# Reading side-chain changes in a nanobody against 6-carboxy-5,6,7,8-tetrahydropterin synthase

The target, 6-carboxy-5,6,7,8-tetrahydropterin synthase from Jeotgalicoccus: MNINDVKPPAEFKYFEEQVTIHKHFSFICDNRIFFSNTAFKDLKNHHYSFSIEISSPVNALGLATDFHLIDKIYDEEIGIKLDNCLLNETLPEMNTTAENISYWLFEELSARLPENDVLLKVTLYENPRQGVTITKQMTLHKFT

The starting nanobody (VHH): EVQLVESGGGLVQAGGSLRLSCVASGIISGDYVMAWYRQPPGNERDWVATITSRKKYYADSVKGRFTVSRDNAKNTLYLQMNSLEPEDTATYYCWDFANNIWGQGTLVTVSS

Residues are numbered sequentially along each chain, not by an antibody scheme. All structures and binding outcomes here come from computation, and none has been measured.

The site spans target strands, loops and an acidic helical patch. On the strands, the target's His47 meets the binder's Trp47, Thr50, Trp95 and Phe97. The binder's CDR2 presents Arg54, Lys55 and Tyr57 to the target's Asp71, Asp75 and Asp83, while CDR3 reaches a target loop at Pro128.

Each variant is built on and compared with the parent, the best design so far.

## N100F

N100F, in CDR3, is predicted to be strongly deleterious. The parent's Asn100 rests against the target's Pro128. A phenyl ring may be too bulky or nonpolar here, but the variant has no reliable pose to inspect.

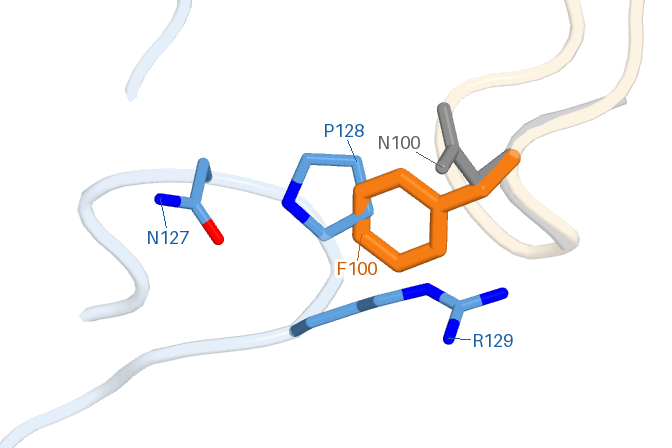
N100F overlaid on the parent's pose near target Asn127, Pro128 and Arg129, with the old side chain gray, the new one orange and target residues blue. Throughout, dashed lines are the polar contacts of just the one model drawn; the description keeps to bonds found in a majority of the models.

## T52N

The prediction for T52N, in CDR2, is deleterious. Both side chains only graze the target's Ser26, yet the binder shifts. It gains packing against target His24, Ser26 and Pro128, while its Trp47, Thr50 and Arg54 lose packing against Asn45, Ile28 and Phe25, respectively. The cost probably lies in this rearrangement.

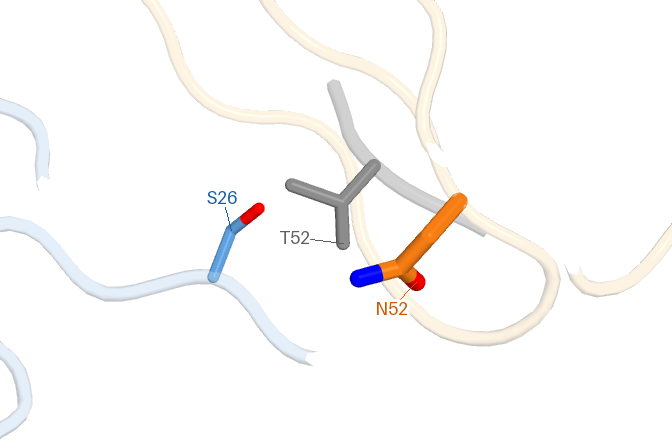
T52N beside target Ser26.

## Y58F

Y58F is predicted to be beneficial and is carried forward. The change removes a hydroxyl from a CDR2 ring. Neither residue holds a steady contact with the target, so the contacts do not explain the gain.

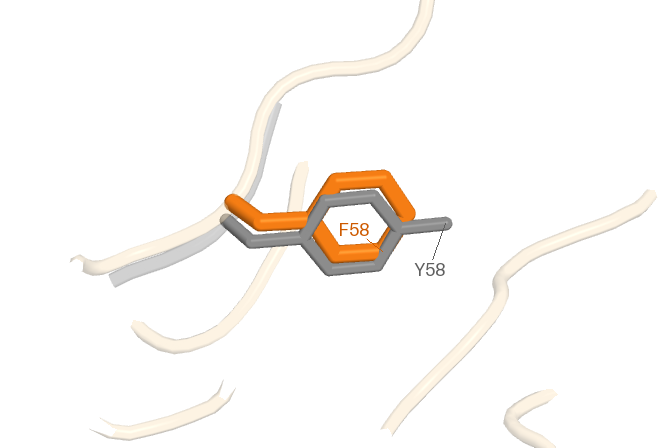
Y58F, with no target residue near enough to draw.

## V33Y, R54H and F97L

Together, V33Y, R54H and F97L are predicted to be strongly deleterious. In the parent, Val33 brushes target Ser26 and His47, Arg54 forms salt bridges with Asp71 and Asp75, and Phe97 lies against His47, Ser49, Asn127 and Pro128. The variant cannot be placed with confidence. Histidine, short and mostly uncharged, would probably forfeit the salt bridges, but the three effects cannot be separated.

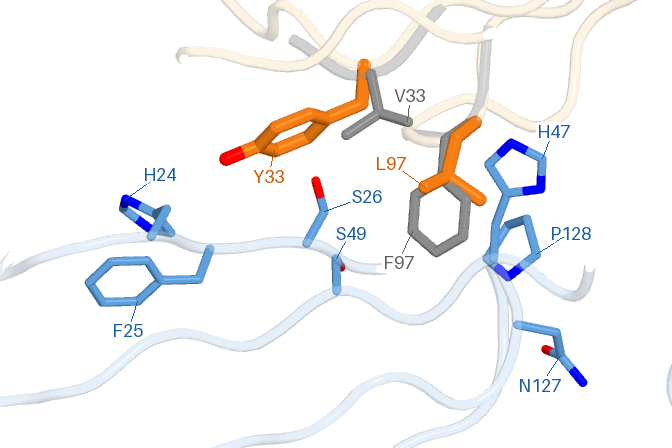
F97L and V33Y overlaid on the parent's pose near target Ser26, His47, Ser49 and Pro128.

## V33F

V33F, in CDR1, is predicted to be neutral, so the parent stays. Where valine hardly reaches the target, phenylalanine contacts its Ser26, Ile28, His47, Tyr48 and Ser49. The binder's Trp95 also gains target Pro128, but Lys55 loses its salt bridge to Asp75, which may offset the added packing.

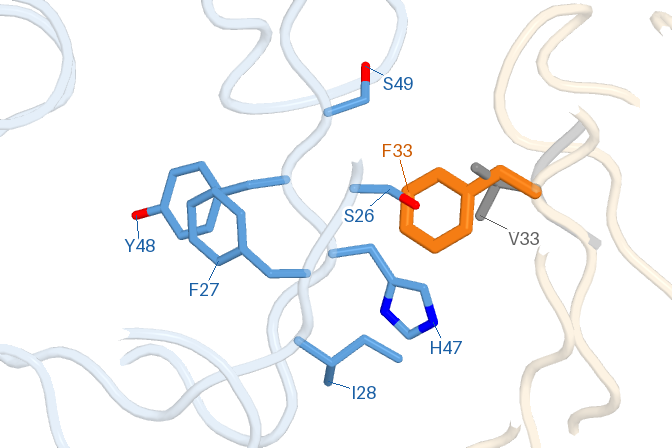
V33F among target Ser26, Ile28, His47, Tyr48 and Ser49.

## T50V, Y57I and F97Y

Combining T50V, Y57I and F97Y is predicted to be highly deleterious. The parent's Thr50 hydrogen-bonds to target His47, and its Tyr57 to Asp83 and the Ser26 backbone. Valine and isoleucine side chains cannot make these bonds, while Tyr97 adds a hydroxyl at a packed position. Any of these could contribute, and no dependable pose emerges.

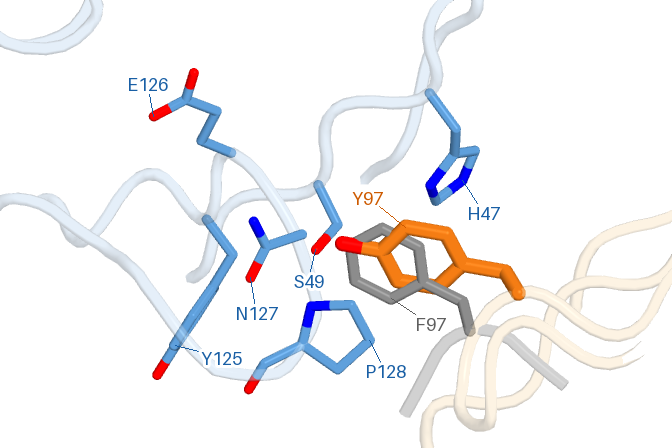
F97Y near target His47, Ser49, Tyr125 and Pro128.

## R54K

R54K is predicted to be strongly deleterious. Arg54 pairs with the target's Asp71 and Asp75 and leans on Phe25; with lysine, the binding mode is uncertain. Since the charge is preserved, arginine's reach and its flat guanidinium group, which can donate several hydrogen bonds, probably matter.

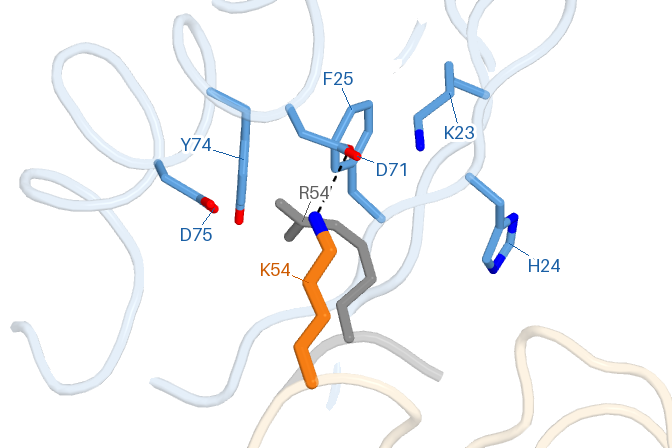
R54K near target Phe25, Asp71 and Asp75.

## T50N, Y57T and F97Y

For T50N, Y57T and F97Y together, the prediction is strongly deleterious. Binder positions 50 and 57 stay polar, but their new shapes may not reproduce the bonds to target His47, Ser26 and Asp83. The pose is unresolved, and F97Y, shared with the previous triple change, could also be responsible.

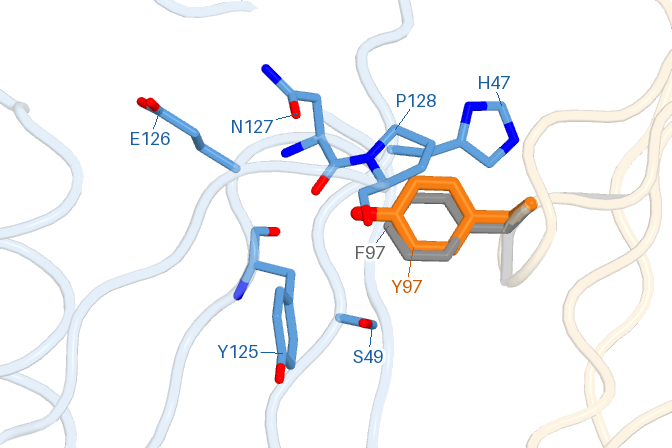
F97Y overlaid on the parent's pose near target His47, Ser49, Tyr125 and Pro128.

## Y57L

Y57L alone is predicted to be highly deleterious. Tyr57 combines packing against target Ile28 with hydrogen bonds to Ser26 and Asp83. Leucine has neither ring nor hydroxyl and yields no trustworthy pose, suggesting that hydrophobicity is not enough here.

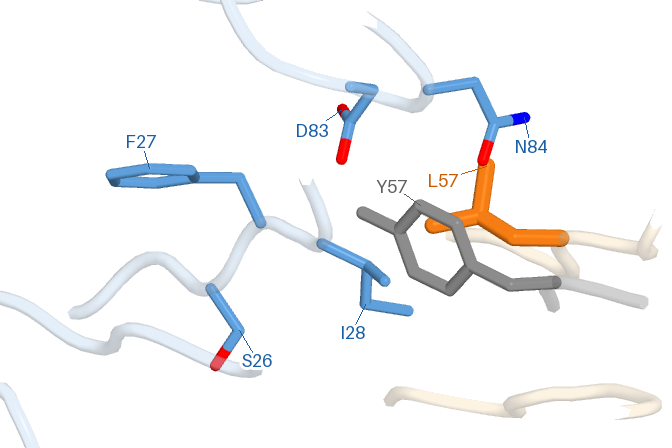
Y57L near target Ser26, Ile28 and Asp83.

## S29F

In CDR1, S29F is predicted to be strongly deleterious. Neither side chain steadily touches the target, leaving the loss unexplained by contacts. An effect on the loop's shape is one possibility.

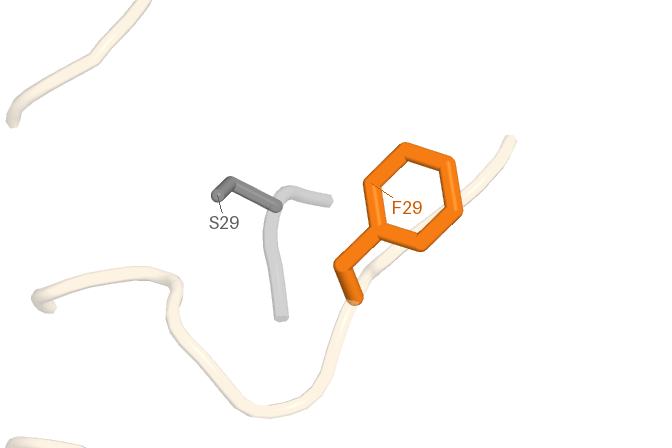
S29F, with no target residue within drawing range.

## R54N, Y57H and F97D

The variant carrying R54N, Y57H and F97D is predicted to be strongly deleterious. It removes the charge facing target Asp71 and Asp75, shortens the ring that reaches Asp83, and puts a carboxylate where a phenyl ring met His47 and Pro128. Each is a plausible cost, and the variant has no convincing placement.

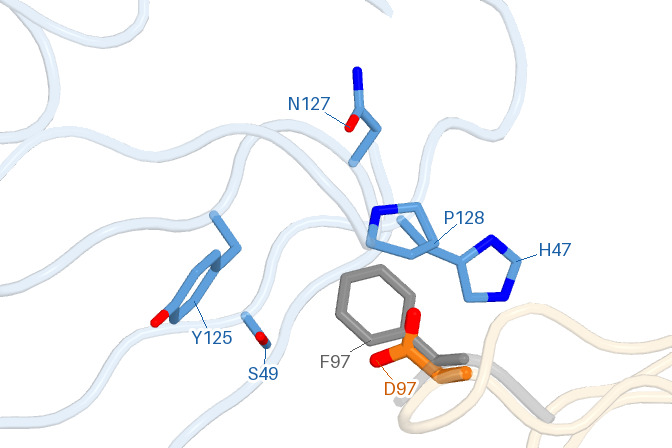
F97D overlaid on the parent's pose near target His47, Ser49 and Pro128.

## D31Q

D31Q is predicted to be deleterious. The binder's Asp31 sits against target His24, whereas glutamine keeps no lasting contact. Losing that contact, or the negative charge, may account for the decline.

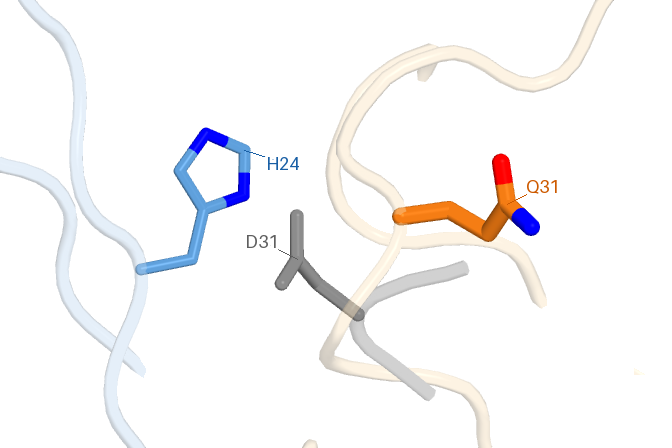
D31Q beside target His24.

## K55I

A strongly deleterious effect is predicted for K55I. Lys55 forms salt bridges with the target's Asp75 and Asp83, and the isoleucine variant cannot be positioned reliably. A branched hydrocarbon is probably a poor partner for these carboxylates.

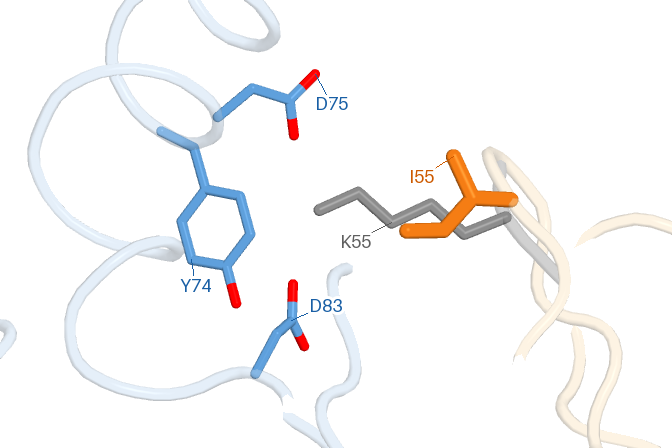
K55I overlaid on the parent's pose near target Tyr74, Asp75 and Asp83.

## F97L

On its own, F97L is predicted to be beneficial, and it joins Y58F in the parent. The pose shifts: Leu97 keeps target Ser49 but exchanges His47, Asn127 and Pro128 for His24 and Tyr125. The binder's Asp31 trades packing against His24 for a hydrogen bond to its backbone, and gains packing and a salt bridge with target Lys23. These gains may outweigh the packing lost between binder Trp47 and target Asn45, and between binder Thr50 and target Ile28.

F97L also appeared with V33Y and R54H, which shows how a deleterious combination can conceal a useful change.

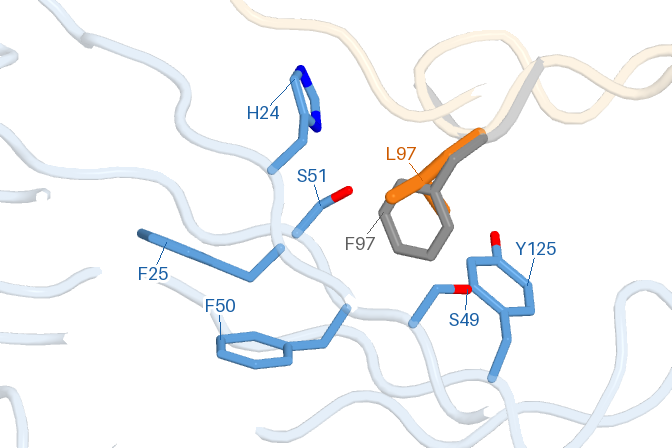
F97L near target His24, Ser49 and Tyr125, with the old binder overlaid on the new pose.

## S53N

S53N is predicted to be neutral and is not kept. Ser53 has no steady target partner, and asparagine only skims the target's Asp71, apparently too lightly to matter.

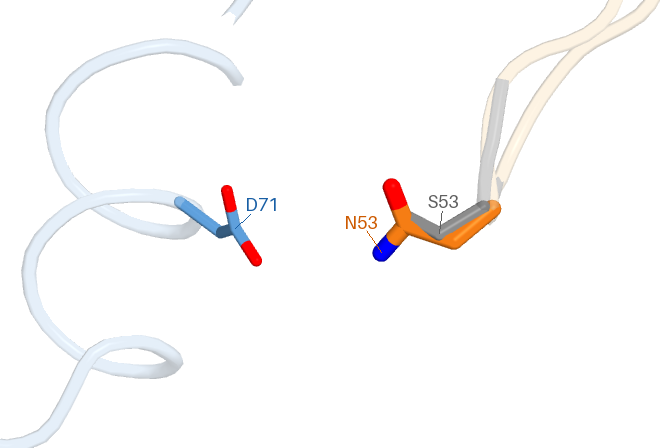
S53N beside target Asp71.

## I28T, S53N and N100K

Jointly, I28T, S53N and N100K are predicted to be beneficial, and all three enter the parent. Lys100 hydrogen-bonds to target Tyr125, where Asn100 only packed, while the binder's Trp95 and Leu97 lose contact with target Ser49. Binder positions 28 and 53 make no steady contact before or after. The new bond is a plausible explanation, but no variant isolates N100K.

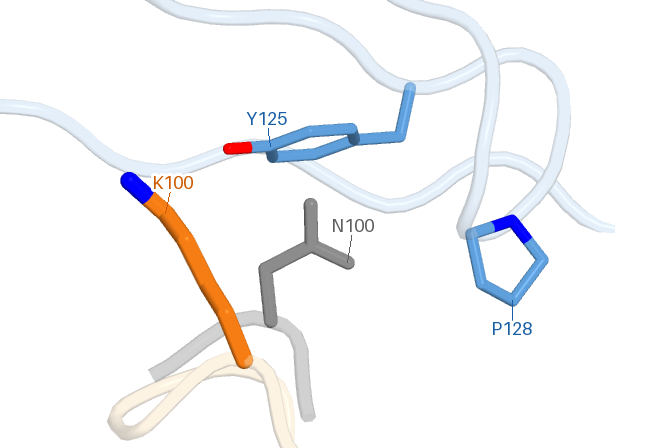
N100K near target Tyr125 and Pro128.

## V33T

V33T is predicted to be strongly deleterious. In this parent, Val33 nestles against target His24 and Phe25, whereas threonine only grazes His24 and Ser26. The binder's Asp31 also loses packing against target Lys23, although Leu97 regains target Ser49 and binder Arg45 no longer sits near the like-charged target Arg129. The two side chains are similar in size, so replacing a methyl with a hydroxyl at a packed position is the likely cost.

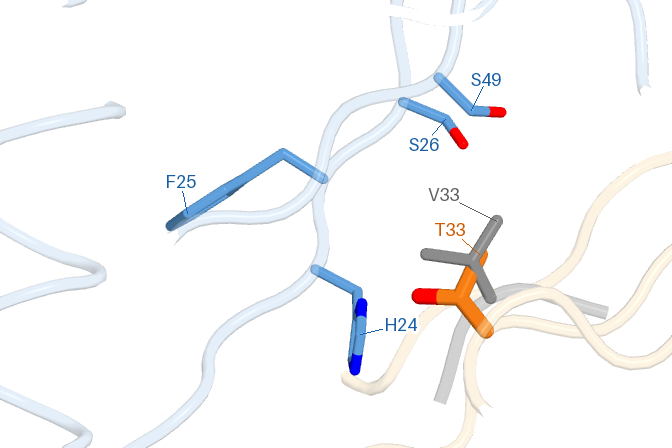
V33T near target His24, Phe25 and Ser26.

## The resulting design

The best design carries I28T, S53N, Y58F, F97L and N100K. It is predicted to be far better than the start, and its interface is modelled with confidence.

Its sequence: EVQLVESGGGLVQAGGSLRLSCVASGITSGDYVMAWYRQPPGNERDWVATITNRKKYFADSVKGRFTVSRDNAKNTLYLQMNSLEPEDTATYYCWDLANKIWGQGTLVTVSS

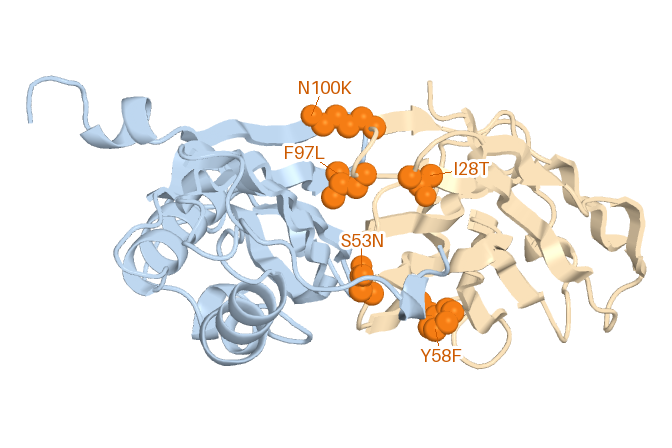
The whole final complex, with the target pale blue, the binder pale orange and side chains that differ from the start as orange spheres.

## What this target wants from a binder

At the target's acidic patch, the predictions favor the binder's Arg54 facing Asp71 and Asp75, and Lys55 facing Asp83. They also favor Tyr57, whose ring packs along target Ser26 to Ile28 and which hydrogen-bonds to Ser26 and Asp83.

Around target Lys23, His24, Phe25 and Tyr125, they favor an acidic Asp31, a nonpolar residue at 33 and leucine over phenylalanine at 97. Lys100 is supported only as part of a combination, and Phe58 is favored for reasons the contacts leave open. The binder's Trp47 and Thr50 hold target His47, and its Tyr37, Trp95 and Trp102 gather around Pro128, though none of these is tested alone.

The predictions disfavor replacing Arg54, even with lysine, putting aliphatic residues at binder positions 55 or 57, and introducing Gln31, Thr33 or Asn52. Extra aromatic bulk brings no predicted gain where it is tried alone: phenylalanine is neutral at 33 and strongly deleterious at 29 and 100.